Shaping a helical minibinder against a bacterial DUF4325 protein

The binder covers a surface of the target made of two loops and the helices beside them. Valines, prolines and an isoleucine make much of it nonpolar, while serines and threonines offer hydroxyl groups for hydrogen bonds. The target is a bacterial DUF4325 domain-containing protein, and the sequence shown may be just one domain of it. All structures and effects on binding described here come from computation, not from experiment.

Target: MRIELKKFGTTLVSRPAGKEAWLAFQPVLKGILQDEKIIVDFDGIVVLTPSWADEFLTPLENNFKGKVKLVNIYNPSVEATLSILDQPPHTHHASRSDNKLSILRTLKCTSQDCQ

Starting design: SILEFIKIIYKFIEAVFDDDGDPRLARIIYKALAEQIRKISVSEELEKYKRQALKILAILHKVAIKALRERRRRRLQ

A model of the two together, with the target as the first chain:
Amino acid sequence: MRIELKKFGTTLVSRPAGKEAWLAFQPVLKGILQDEKIIVDFDGIVVLTPSWADEFLTPLENNFKGKVKLVNIYNPSVEATLSILDQPPHTHHASRSDNKLSILRTLKCTSQDCQ
Amino acid sequence: SILEFIKIIYKFIEAVFDDDGDPRLARIIYKALAEQIRKISVSEELEKYKRQALKILAILHKVAIKALRERRRRRLQ
Repeated sequence: MRIELKKFGTTLVSRPAGKEAWLAFQPVLKGILQDEKIIVDFDGIVVLTPSWADEFLTPLENNFKGKVKLVNIYNPSVEATLSILDQPPHTHHASRSDNKLSILRTLKCTSQDCQ
Repeated sequence: SILEFIKIIYKFIEAVFDDDGDPRLARIIYKALAEQIRKISVSEELEKYKRQALKILAILHKVAIKALRERRRRRLQ
């Protein structure tokens, strides 16, 4: 399954907008098989912020643990946002041995041709 | 159109004042949105509004950096 984020807009900012996008996407998710891979496509995105991403990408990864792959993540705000979401938060527990933030797994895609 | 400039400025405000981001991210967002404004083709008569939009965005960027630093300081208390 391929999710084109540009369908939600090119400036993906604010927590309320991210939550609206997540809720609007729920009918599509109900038709996805448990073992199905999900590709999130950032092509055409100008701005991404951590609050928007946390409302959409975090629950997506939680629902499809290890099945989510991010592509076309070269935009500087996308890279910075993904880096922030992957950092162990000062107020969150991220196991050092468990790299639990699936968003880092998309950086594997950029080092490995994702076609 | 001039509405495109207003929309971009509003998106900047949403991105940096409603988000718990750091100042480095705010700078990256500012640069991206300033470039979006620069890419908008307008008639010679409307170029002054494009310049004004870029000035407003630069001011908002400076205000955002100050606000983000203030929020970080208060959280560390």

The binder has 77 residues in three helices. In the first, K11 and A15 rest on target T11 and V13. In the following loop, D19 hydrogen-bonds to target T49 and S51. The second helix lays L25 on target P50 and I84, I28 on P76 and S77, I29 and L33 on V47, and Q36 on V46. Every replacement is in the binder, and each trial is built on and compared with the running best.

Trial 1 combines D22->I, at a loop residue grazing target I84, with I29->L, over target V47. The pair is predicted to be strongly deleterious, and no reliable bound arrangement emerges. Leucine is as nonpolar as isoleucine, so either shape matters at 29 or the loop misses its aspartate.

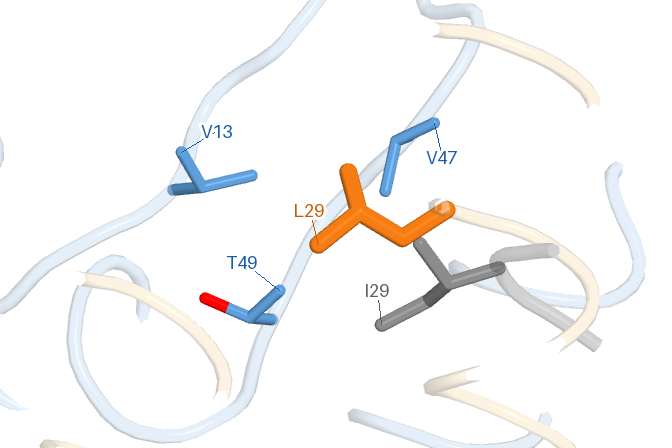
I29->L beside target V13, V47 and T49, with the old side chain gray, the new one orange and the target's residues blue. Here and below, any dashes link polar atoms that lie close in one sampled model; the description keeps to bonds found in a majority of the models.

Trial 2 makes A67->K and L68->I in the third helix, where neither residue holds a contact with the target. The change is expected to help, and this becomes the running best. The new side chains also stay off the target, but binder D22 now rests on target I84 and L25 adds target S77. Any benefit is presumably indirect, perhaps through how the helices settle together.

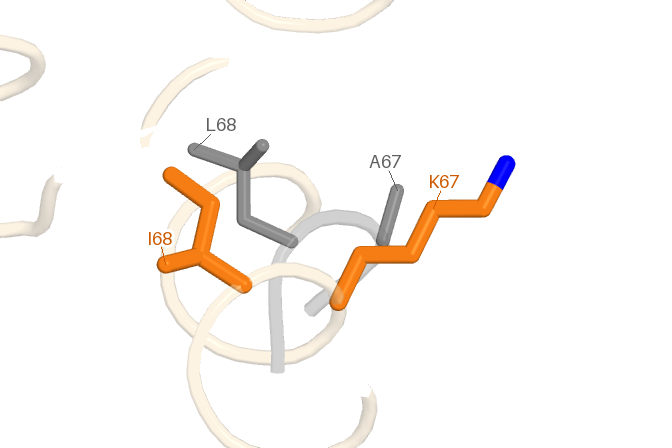
A67->K and L68->I, with no target residue near enough to draw.

Trial 3 brings E44->P and Q52->I, also at third-helix positions clear of the target. The result is predicted to be about neutral, so the running best stays. Neither new residue reaches the interface.

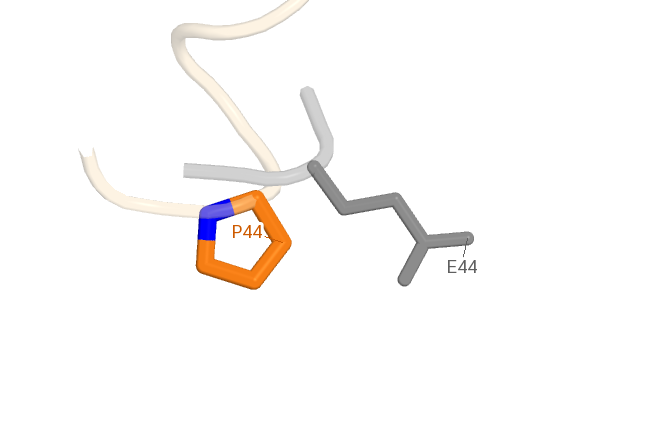
E44->P, with no target residue within drawing range.

In trial 4, A15->V enlarges the residue on target V13, while L25->A trims the one on target P50, S77 and I84. This is expected to hurt badly. The binder cannot be placed with confidence, plausibly because alanine leaves the leucine's patch uncovered, though valine may also crowd the first helix.

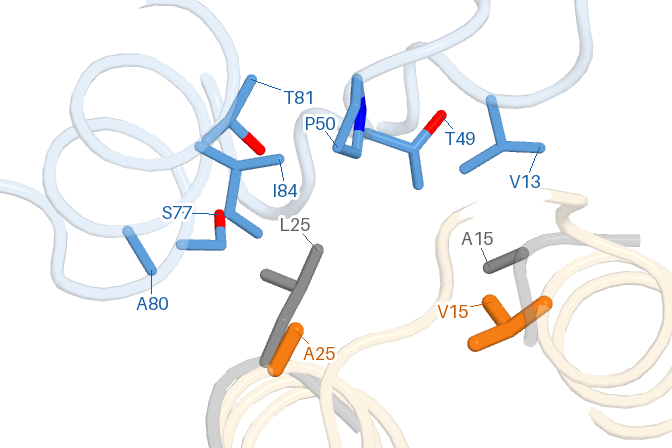
L25->A and A15->V on the earlier pose, near target V13, P50, S77 and I84.

Trial 5 introduces A15->M, R24->I, A32->P and L33->E. A15 and L33 lie on target V13 and V47; R24 brushes target A80, and A32 brushes V46 and V47. The set is predicted to be severely deleterious, with no dependable pose. A proline within the second helix and a charge against a valine are both likely liabilities.

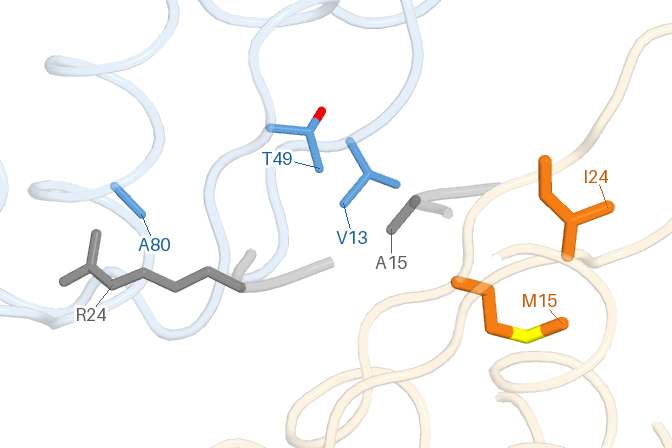
A15->M and R24->I on the earlier pose, with target V13, T49 and A80.

Trial 6 pairs A15->V, over target V13, with Q36->M, over target V46. Together they are expected to hurt. Valine keeps V13, and methionine keeps V46 while reaching target T11, so the contacts do not explain the loss. A pose survives with V15 here, which suggests that L25->A contributed to the larger loss in trial 4.

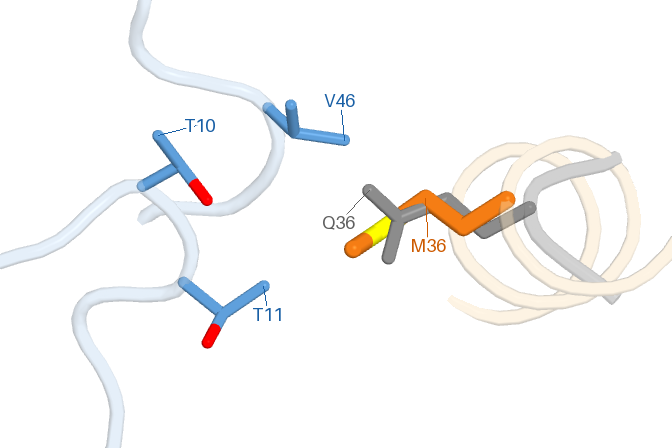
Q36->M near target T10, T11 and V46.

Trial 7 puts L25->F at the contact with target P50, S77 and I84, and I28->A at the contact with target P76 and S77. The predicted effect is strongly deleterious, and the binder finds no convincing placement. A rigid ring may fit poorly at 25, while alanine probably falls short of P76.

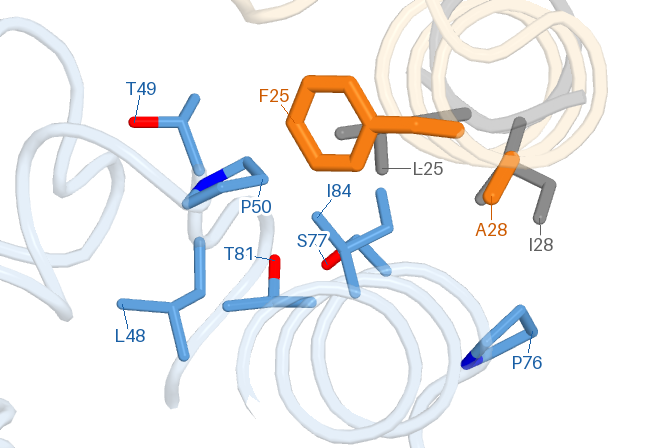
L25->F and I28->A with target P50, P76, S77 and I84.

Trial 8 combines G21->D, L25->F, Q36->M and E47->I. L25 lies on target P50, S77 and I84 and Q36 on target V46; the other two have no lasting contact. This is expected to hurt considerably. The binder shifts: F25 meets target P50, A80 and I84 but not S77, M36 is off the target, and I28 loses target P76. The ring may be pushing the second helix out of register.

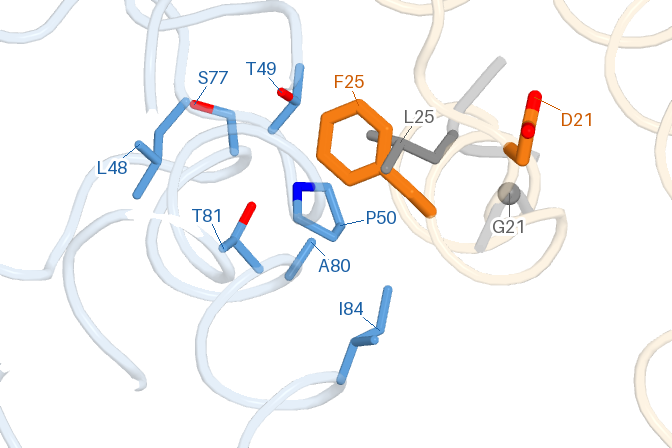
L25->F and G21->D near target T49, P50, A80 and I84.

In trial 9, D19->E lengthens the side chain bonded to target T49 and S51, and Q36->Y puts a ring where glutamine meets target V46. The combination is predicted to be deleterious. Both residues keep their partners, and binder E14 and D18 gain hydrogen bonds to target S14 and S51, respectively. However, the binder moves, L25 loses target S77 and I84, and D22 also leaves I84. The added polar contacts apparently do not make up for that packing.

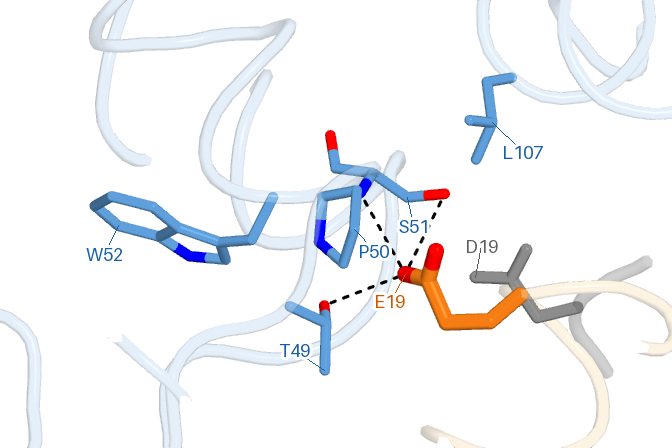
D19->E beside target T49, P50 and S51, with the old binder laid onto the new pose.

Trial 10 makes L33->A, over target V47, and E35->K, which has no steady partner. These are expected to hurt. Neither new residue holds the target, and binder Q36 loses target V46. The leucine's bulk probably keeps this end of the helix seated.

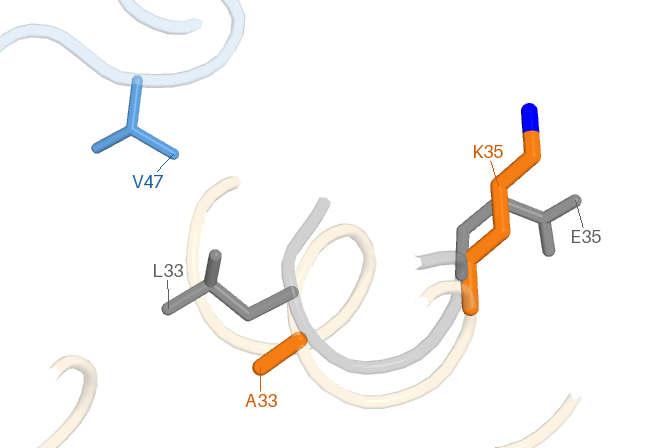
L33->A and E35->K with target V47.

Trial 11 enlarges the residues on target V13 and V47 with A15->T and L33->F, respectively. A strongly deleterious effect is predicted. Both contacts persist, but in a shifted pose, as though the larger side chains can be accommodated only by moving the binder.

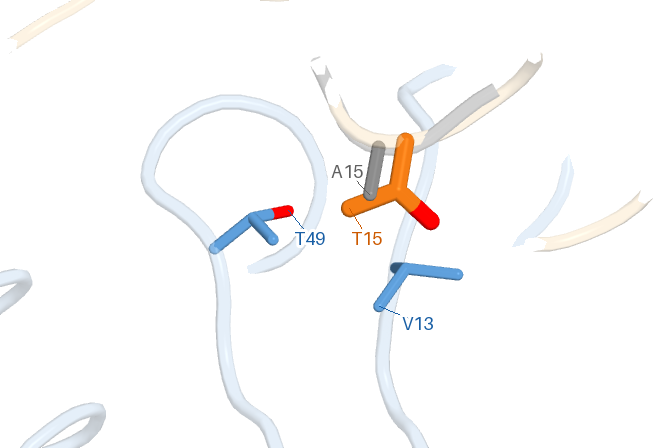
A15->T by target V13 and T49, with the old binder laid onto the new pose.

Trial 12 carries E14->A, A15->S, D19->I and L25->F. E14 touches target V13 and S14, A15 touches V13, D19 bonds to T49 and S51, and L25 covers P50, S77 and I84. The set is expected to hurt greatly. In the altered pose, A14 and S15 only skim the target, I19 has no steady contact, F25 trades target S77 for A80 and T81, and I29 leaves target V47. Binder K11 gains a hydrogen bond to target T11 and D18 leans on T49 and P50, but these seem poor compensation for the lost S51 bonds and packing.

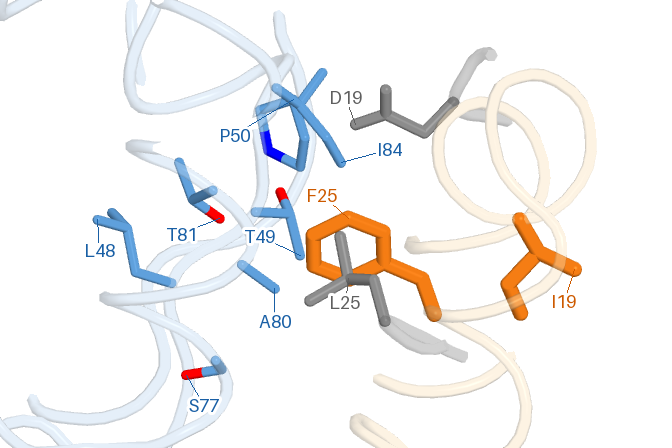
L25->F and D19->I near target T49, P50, A80, T81 and I84.

Trial 13 makes R24->K, L25->A, I29->R and L33->Q along the second helix, where R24 grazes target A80, L25 covers P50, S77 and I84, and I29 and L33 share V47. This is predicted to be highly deleterious. No trustworthy complex forms, probably because so much of the helix's nonpolar face has become small or polar.

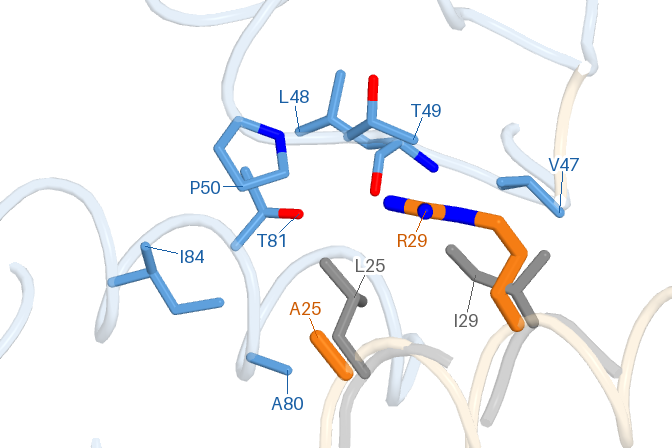
L25->A and I29->R on the earlier pose, with target V47, P50 and I84.

Trial 14 joins K7->E and S43->G, both away from the target, with A32->K, at the fringe of target V46 and V47, and Q36->A, over V46. These are expected to hurt substantially. The pose changes, A36 loses V46, and K32 only grazes target V46, V47, N75 and P76. A long, charged side chain may be awkward beside those valines.

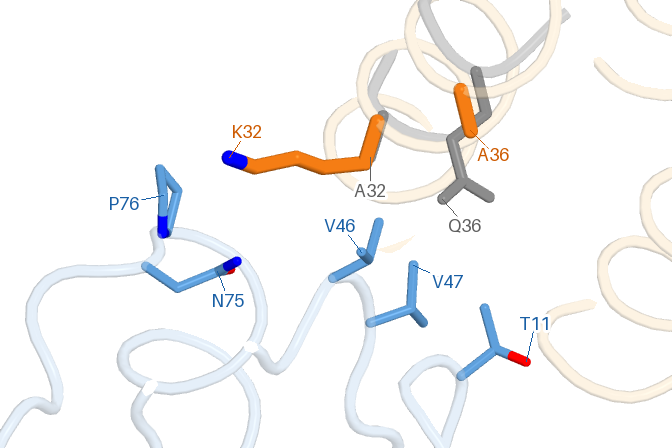
A32->K and Q36->A near target V46, V47, N75 and P76.

Trial 15 applies K11->E over target T11, A15->L over V13, L25->Y over P50, S77 and I84, and L33->F over V47. The prediction is strongly deleterious, with no credible docking. Three of the contact residues grow at once, so crowding is a reasonable guess.

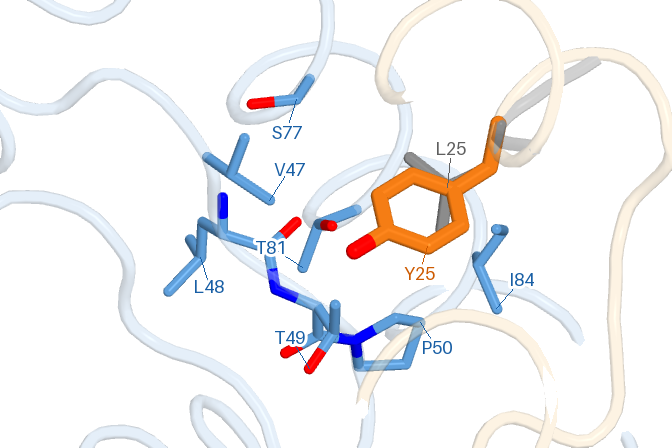
L25->Y on the earlier pose, among target P50, S77, T81 and I84.

Trial 16 tests L25->M, at the patch of target P50, S77 and I84, with I29->P, over target V47. The pair is expected to hurt badly, and the binder's position becomes uncertain. Proline lacks the backbone hydrogen that a helix needs and may disrupt this one, so the trial says little about methionine.

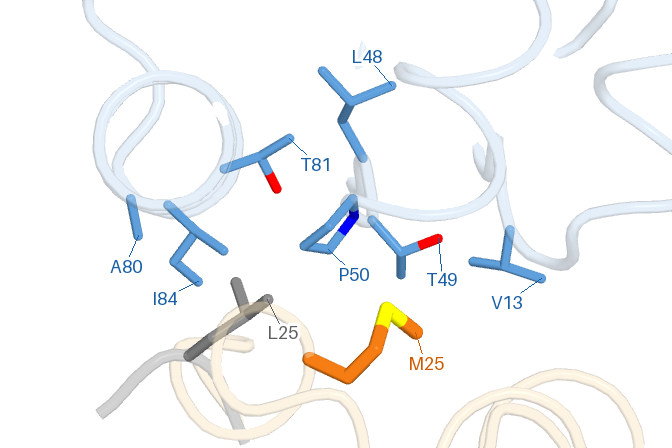
L25->M on the earlier pose, with target P50, A80, T81 and I84.

Trial 17 combines K7->E, D19->P, S41->P and K48->P. Of the old residues only D19 engages the target, through hydrogen bonds to T49 and S51. The set is predicted to be beneficial, and all four replacements enter the running best. P19 merely brushes target S51, H93 and S95, but binder D18 now bonds to the side chain and backbone of S51 and rests on P50. Proline may stiffen the loop so that the neighboring aspartate takes over, although the other three replacements, all off the target, could contribute.

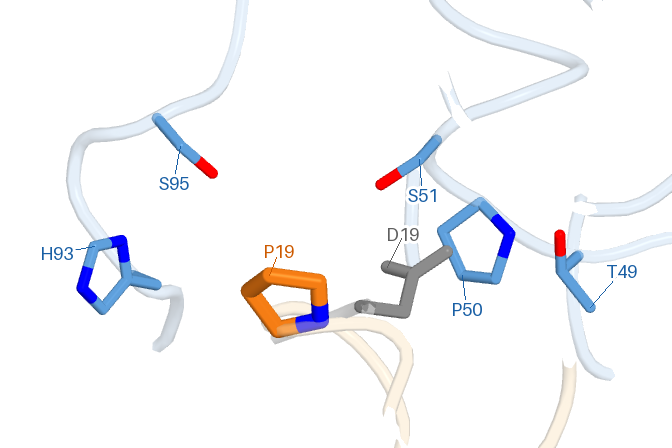
D19->P near target T49, P50, S51, H93 and S95.

Trial 18 makes G21->V in the same loop and Q52->I in the third helix, neither old residue having a steady target contact. This is expected to help, and both are kept. V21 settles on target T49 and I52 stays clear, while binder D18 loses target P50 and R24 loses A80. Since Q52->I was part of a neutral pair in trial 3, the valine's new packing is the likelier cause.

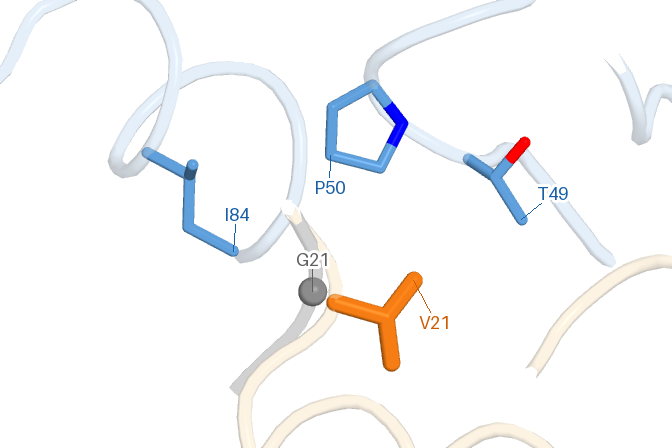
G21->V with target T49, P50 and I84.

The design from trial 18 is the overall best, carrying K7->E, D19->P, G21->V, S41->P, K48->P, Q52->I, A67->K and L68->I. Its interface is modelled with confidence, and it is predicted to bind far better than the start.

Final design: SILEFIEIIYKFIEAVFDPDVDPRLARIIYKALAEQIRKIPVSEELEPYKRIALKILAILHKVAIKKIRERRRRRLQ

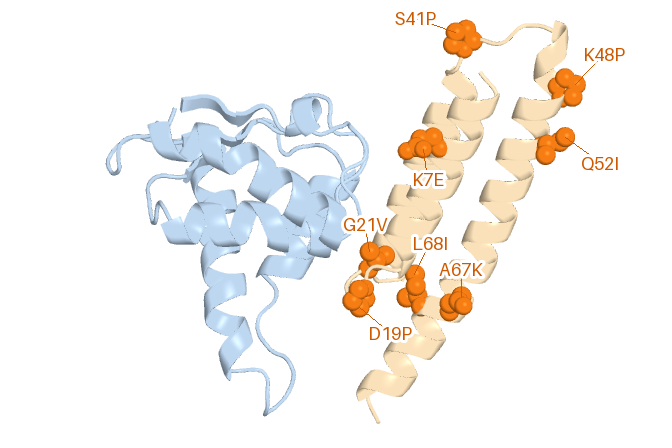
The final complex, with the target pale blue, the binder pale orange and side chains that differ from the start as orange spheres.

For this target, the predictions favor an unbroken second helix with medium-sized aliphatic side chains: L25 on target P50, S77 and I84, I28 on P76 and S77, and I29 and L33 on V47, followed by Q36 on V46. On the first helix they favor a small A15 against target V13, with K11 on T11. The loop is best served by an aspartate bonding to target T49 and S51, supplied by D18 next to P19, with D20 on target P50 and a small nonpolar V21 on T49.

They disfavor aromatic rings or alanine at 25 and 33, anything larger than alanine at 15, charged or polar residues over target V47, and proline inside the second helix. Because replacements always came in groups, these preferences describe patterns across trials more than the effect of any single residue.